The starting design is a 64-residue helical minibinder directed at a Zn-ribbon domain-containing OB-fold protein from a Candidatus Bathyarchaeota archaeon.

Target sequence: MAEAQPFTIEQWYNFLSEGKLMAVRCRNCGAKYLPPKPVCTNCYSRRLEWISLKPTGRLITYTIIHVAPERFQQFVPYAYGIVEFEDGLRLPGMIRDIDHGEIQIGMELELSFEPAVEDWPKWPRYYFRPVKH

Starting design: GLKEELEFELFLVKQLAKSMGKEKEFEEFYEELKERLKRMGSKDEKKDFFFAQFMIWDFVQKLA

Predicted starting complex, target first:
């Protein structure tokens, strides 16, 4: 048997560190999951596969945060939102590299990866930025 | 650390949920998260962080 790439959040971040946005699809019923799940919650099959998603999506909601707990206040304001990718799959994240007054619901954003930290206790990070045309 | 990263993410998700008129749903989610972490009794920050991240993403999928 070939070594499986386990359907875990750890493996998902490994894909992100390689520049890949992945989701999981049930091979039995076609249901898709982000975050990855080890079993299909629609039909209970364990026949799953990693699928590649286009790393761009559309902004469905956001907020600008001007007041944060003291230890996080130094970098306000934060732009934080939810981006919807292929098949209605969603991720929350920071929106960067755009003046906050230019952010618009429905705009196309691309997922950008911060460099992966080899020491796992540090969470690899991602953010959304405007798609360059 | 990981606890600070999780706290920050939860703060951000809360503000977003409030902006969508979903603060009640966030509070229900947060109470469930706290109960689940307490029942785990884990001393492993990585396991807590990973589990919490899973619940956050699941919550986000369900926000309308």
């Amino acid at each position: 048997m070939a070594e499986a790439q386990p359907f875990t959040i750890e493996q998902w971040y490994n894909f992100l560190s390689e520049g890949k946005l992945m989701a999981v699809r049930c091979r039995n019923c076609g249901a898709k999951y982000l975050p990855p799940k080890p079993v299909c919650t629609n039909c209970y099959s364990r026949r799953l596969e990693w699928i590649s998603l286009k790393p761009t999506g559309r902004l469905i909601t956001y907020t600008i945060i001007h007041v944060a707990p003291e230890r996080f206040q130094q970098f306000v304001p934060y732009a934080y939102g939810i981006v919807e990718f292929e098949d209605g799959l969603r991720l929350p994240g920071m929106i960067r590299d755009i003046d906050h007054g230019e952010i618009q619901i429905g705009m196309e954003l691309e997922l950008s990866f911060e460099p992966a930290v080899e020491d796992w206790p540090k969470w690899p990070r991602y953010y959304f930025r405007p798609v360059k045309h | 650390g990981l606890k600070e990263e999780l706290e920050f993410e939860l703060f951000l998700v809360k503000q977003l949920a409030k902006s969508m008129g979903k603060e009640k749903e966030f509070e229900e989610f947060y109470e469930e998260l706290k109960e689940r972490l307490k029942r785990m009794g884990s001393k492993d920050e990585k396991k807590d962080f990973f589990f919490a991240q899973f619940m956050i993403w699941d919550f986000v999928q369900k926000l309308a």

All structures and binding effects here are model predictions, so experiments might show something different.

The binder meets the target with its first and third helices. In helix 1, F8, F11, L12 and L16 cover a largely hydrophobic surface of target strands and a neighboring loop, while E5 and E7 form salt bridges with target R125 and R71, respectively. In helix 3, W57 sits among target I9, W12, Y13, P35, L91 and P92.

## Variant 1: E5->K

Binder E5, the helix 1 partner of target R125, becomes lysine, reversing its charge. With this change, the binder is predicted to grip the target about the same.

K5 hydrogen-bonds to the backbone of target P121 and rests against target W123, while binder W57 loses contact with target I9. The new contacts may offset the lost salt bridge. The starting design remains the running best.

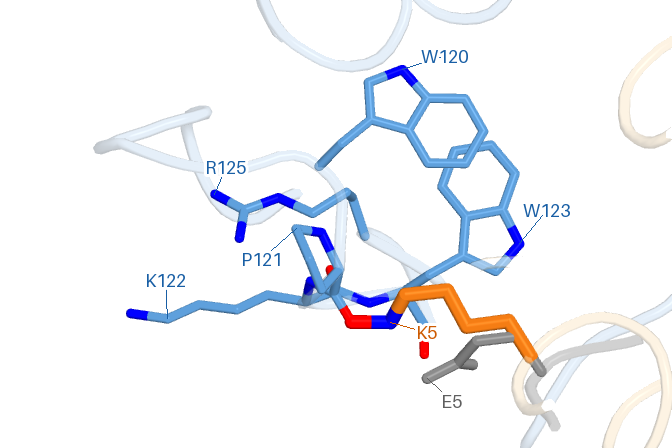
Binder E5->K near target P121, W123 and R125, with the old side chain gray, the new one orange and target residues blue. Dashes in these pictures mark polar contacts in a single prediction; the text follows the consensus of the predictions, so the two can differ.

## Variant 2: K46->R

Binder K46 in helix 3 forms a salt bridge with target E10. As a variant of the running best, K46->R is modelled as an equally effective binder, and it is not kept.

Although still positive, R46 gives up the bridge and lies against target W123. Binder E5 also gains contact with target W120 and P121, so the exchange may roughly balance.

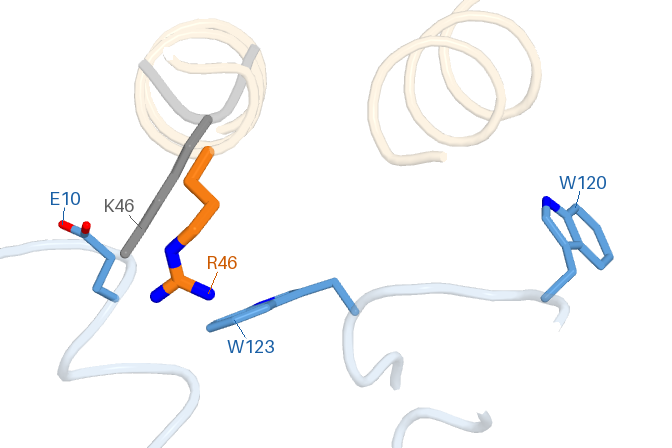
Binder K46->R with target E10, W120 and W123.

## Variant 3: S19->Y

Binder S19 in helix 1 only grazes target Y62 and T63. Changing it to tyrosine leaves an equally good binder in the prediction, and serine stays.

The larger Y19 settles against both strand residues, and binder E4 and E5 gain contacts along the target's W120 to K122 stretch. These added contacts do not explain the unchanged outcome.

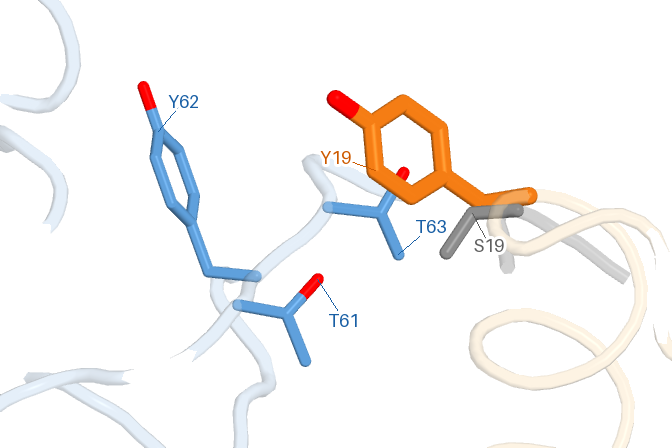
Binder S19->Y beside target T61, Y62 and T63.

## Variant 4: Q53->W

Binder Q53 in helix 3, which lies against target W123, becomes tryptophan. Per the model, binding moves neither up nor down relative to the running best, which stands.

W53 merely brushes target Y126. Binder F50 and F54 lose contact with target E10 and P35, respectively, while binder E5 gains contacts around target P121. The large ring apparently finds no snug site.

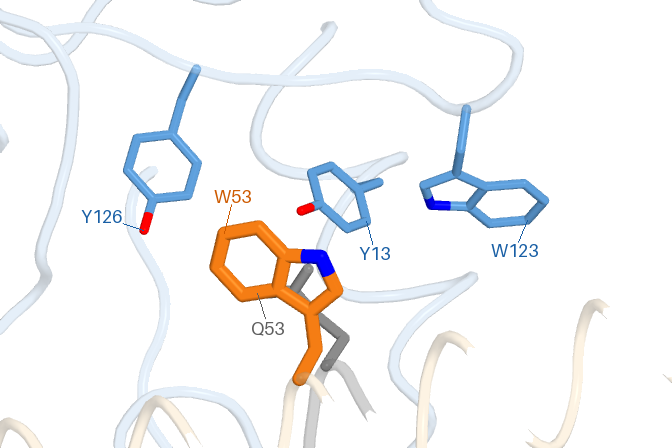
Binder Q53->W with target Y13, W123 and Y126.

## Variant 5: F50->V

Binder F50 in helix 3 contacts target I9 and E10, and here shrinks to valine. The computed verdict is neutral for binding, and the change is set aside.

V50 still reaches target I9 and trades target E10 for W123, while binder W57 loses its contact with I9. A smaller hydrophobic group seems sufficient here.

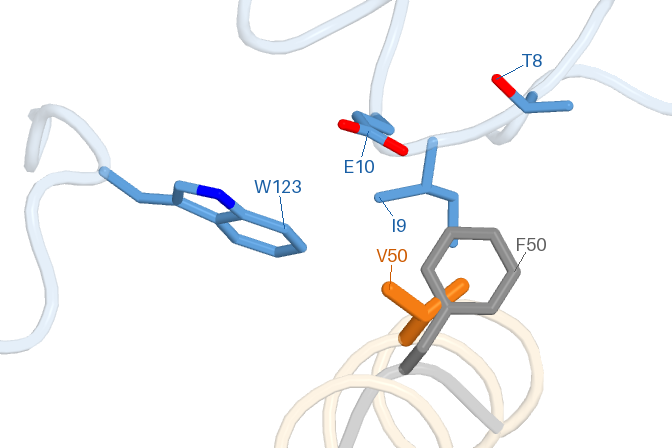
Binder F50->V near target I9, E10 and W123.

## Variant 6: S19->N

Binder S19, in slight contact with target Y62 and T63, becomes asparagine. The resulting binder is expected to hold the target about as well as the running best, and does not replace it.

N19 hydrogen-bonds to the backbone of target Y62. Contacts also shift along helix 1, where target R71 loses its salt bridge to binder E7 and bonds to the backbone of binder G1. Gains and losses plausibly cancel.

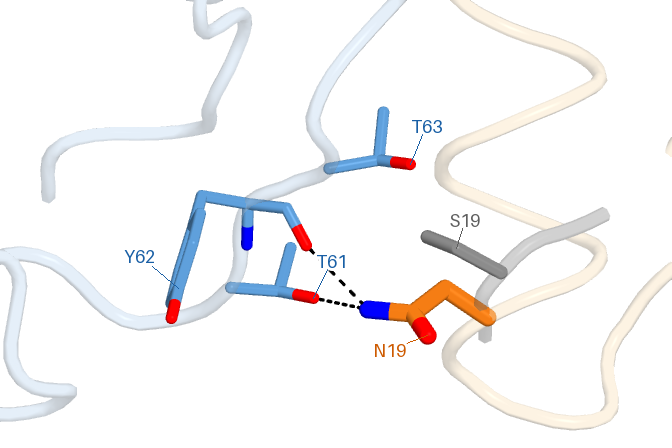
Binder S19->N beside target T61, Y62 and T63.

## Variant 7: F49->V

Binder F49 in helix 3 leans on target W123. The valine variant is predicted to be an equally effective binder, and is not carried forward.

V49 still touches target W123, which suggests that this contact does not require an aromatic ring on the binder.

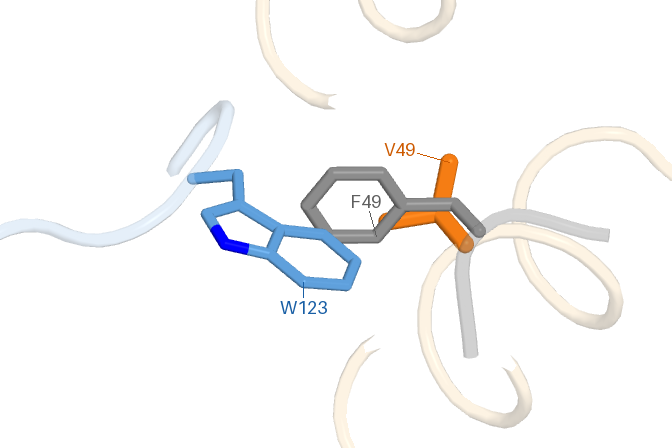
Binder F49->V next to target W123.

## Variant 8: L12->I

Binder L12 in helix 1 sits against target Y78, Y80 and M94. L12->I leaves the modelled binding equally good, so leucine is retained.

I12 keeps both tyrosines but exchanges target M94 for I65. Binder F8 shifts from target M94 toward A68 and P69, and binder F11 loses target I65 and A68. The different branching appears to redistribute hydrophobic contact without improving it.

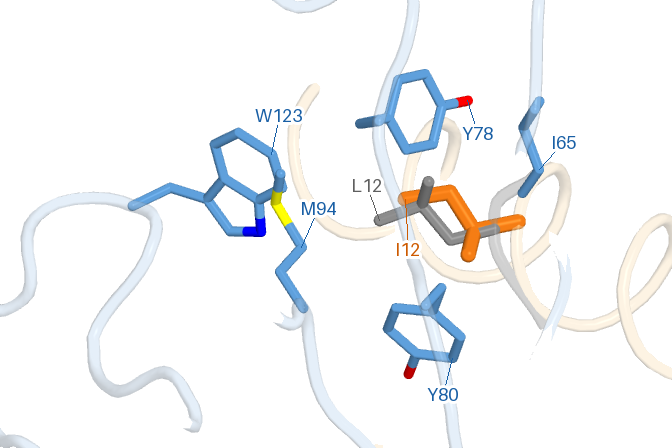
Binder L12->I among target I65, Y78, Y80 and M94.

## Variant 9: Q61->M

Binder Q61 in helix 3 hydrogen-bonds to the backbones of target L34 and R90 and lies along R90. With methionine in its place, computed binding neither rises nor falls, and glutamine stays.

M61 keeps the contact with target R90 but not the hydrogen bonds. Those bonds may bring little net gain, since an amide must shed water to form them.

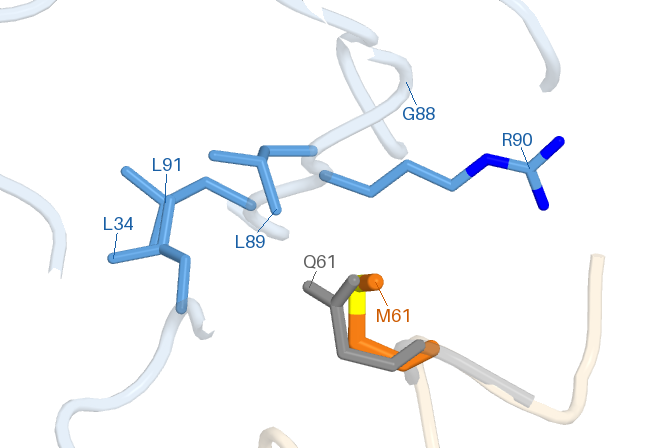
Binder Q61->M with target L34, L89, R90 and L91.

## Variant 10: F49->K

Binder F49, which contacts target W123, becomes a positively charged lysine. The change is predicted to be neutral for binding, and the starting design remains the running best.

K49 makes no consistent contact with the target. Together with the valine variant, this suggests that position 49 contributes little to the interface.

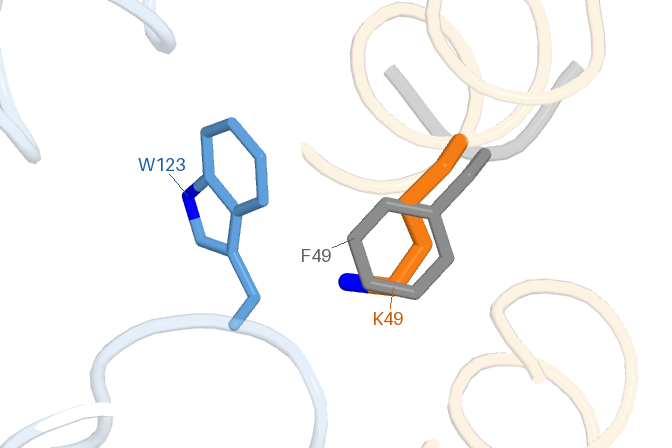
Binder F49->K with target W123.

## Variant 11: F54->S

Binder F54 in helix 3, resting against target I9 and P35, becomes a small, polar serine. With this change, the binder is predicted to grip the target better, and the variant becomes the running best.

S54 keeps target P35 but no longer reaches I9. Binder D58 now also meets P35, and binder E5 gains target W120 and P121. Removing the bulky ring may let helix 3 sit more comfortably against the target's P35 loop, although the contacts alone do not establish this.

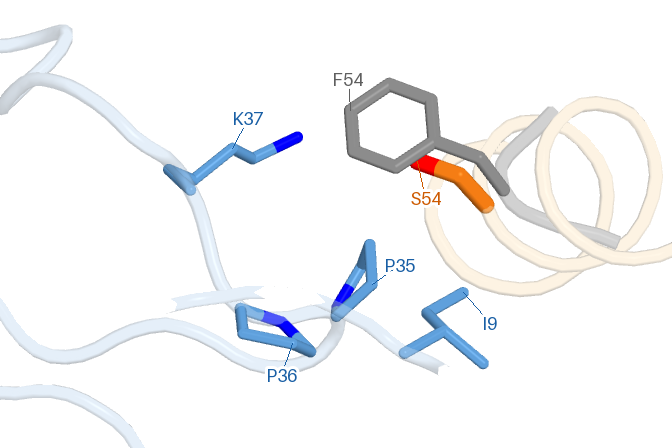
Binder F54->S near target I9, P35, P36 and K37.

## Variant 12: L16->F

In the running best, now carrying S54, binder L16 of helix 1 nestles among target T61, Y62, T63, Y80, G81 and I82. The phenylalanine variant is modelled as a weaker binder and is dropped.

F16 retains these neighbors except target G81. Binder M20 loses target T61, binder D58 loses target P35, and the backbone of binder Q61 loses a hydrogen bond to target R90. The ring probably fits this strand surface less well than leucine, disturbing both contacting helices.

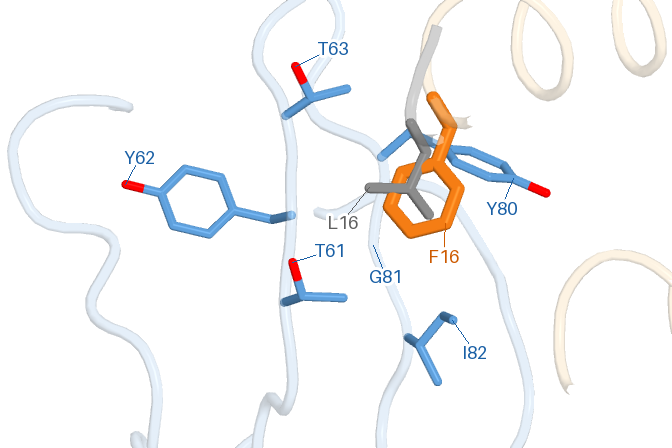
Binder L16->F among target T61, Y62, T63, Y80, G81 and I82.

## Variant 13: K38->D

Binder K38 lies in helix 2 and has no persistent contact with the target. Reversing its charge with aspartate leaves a predicted equally good binder, and the running best is unchanged.

D38 likewise stays off the interface, which likely explains the result. Elsewhere, binder L2 gains contact with target W123 without evident benefit.

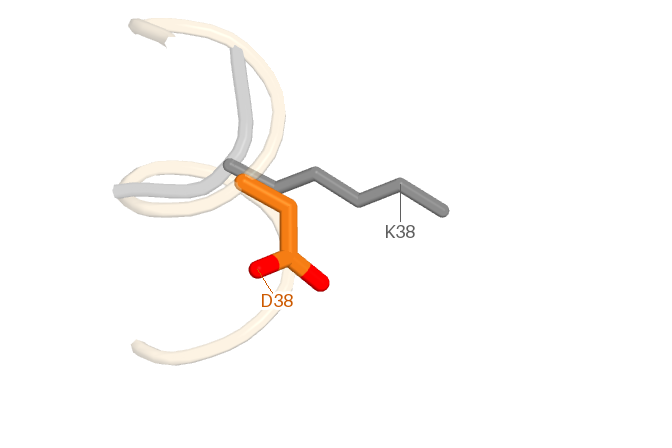
Binder K38->D, with no target residue near enough to be drawn.

## Variant 14: F50->L

Binder F50, which in the running best touches target I9, E10, Y13 and W123, becomes leucine. Per the model, binding stays level, and phenylalanine is retained.

L50 reaches the same target residues. As with valine earlier, an aliphatic side chain seems able to stand in for the ring.

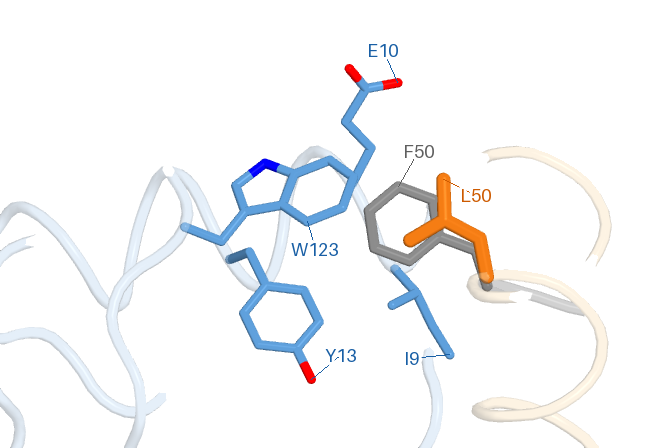
Binder F50->L among target I9, E10, Y13 and W123.

## Variant 15: E5->K

In the design carrying S54, binder E5 touches target W120 and P121 and forms a salt bridge with target R125. The computed verdict on lysine in this setting is neutral for binding, and it is not adopted.

K5 keeps contact with target W120 but puts its positive charge near R125. That this is tolerated suggests the charge pairing matters little, perhaps because water screens it.

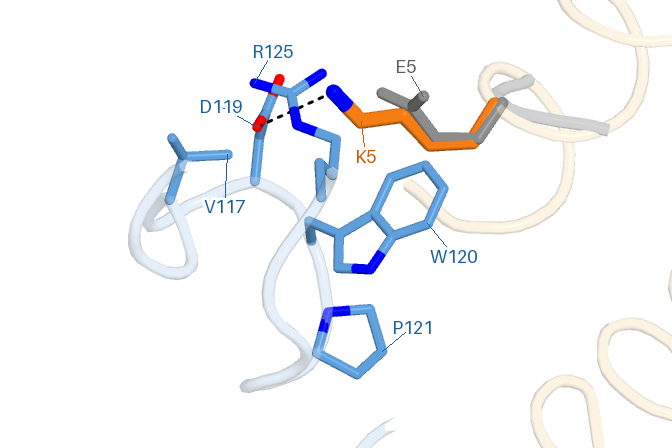
Binder E5->K near target D119, W120, P121 and R125.

## Variant 16: V13->L

Binder V13 in helix 1 contacts target Y80 and is lengthened to leucine. With this change, the binder is predicted to hold the target more firmly, and the variant becomes the running best.

L13 has the same partner, target Y80, while binder E5 and V60 gain close contact with target R125 and R90, respectively. The longer side chain may cover the tyrosine more fully, though the contacts do not settle the cause.

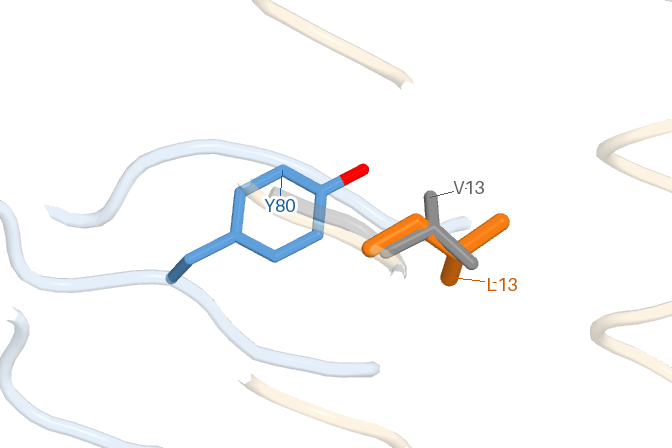
Binder V13->L against target Y80.

## The final design and what the target favors

The best design overall carries F54->S and V13->L and is predicted to bind better than the start. Its interface is modelled with confidence and includes a salt bridge between binder D58 and target K37.

Final design: GLKEELEFELFLLKQLAKSMGKEKEFEEFYEELKERLKRMGSKDEKKDFFFAQSMIWDFVQKLA

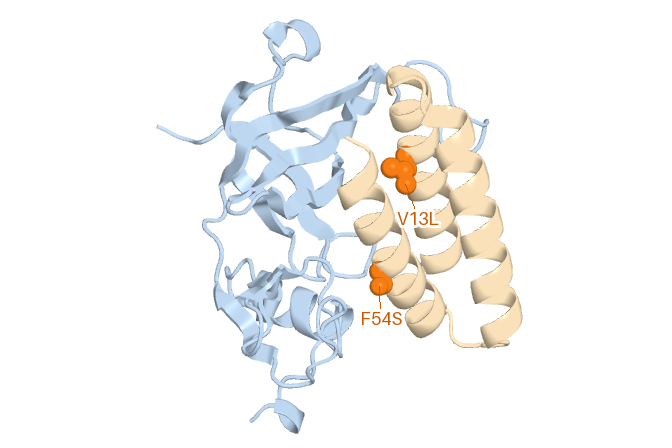
The whole final complex, with the target pale blue, the binder pale orange and the changed side chains, binder L13 and S54, as orange spheres.

The predictions favor a hydrophobic face on binder helix 1, with F8, F11, L12, L13 and L16 covering the target surface around I65, Y78, Y80 and I82. Leucine is preferred to valine at binder position 13 and to phenylalanine at 16, while 12 accepts leucine or isoleucine.

On binder helix 3, W57 lies among target I9, W12, P35, L91 and P92, and binder V60 and L63 meet target I82. Like binder F8 and F11, these positions are never varied, so their importance is inferred from structure. Binder position 50 accepts each hydrophobic side chain tried, and 54 favors a small serine over phenylalanine beside target P35.

Binder positions 5, 19, 38, 46, 49, 53 and 61 tolerate the changes tried, with no predicted gain from reversed charges or added bulk. Overall, the predictions favor leucines against target Y80 and a small residue facing target P35, and they argue against phenylalanine at binder positions 16 and 54.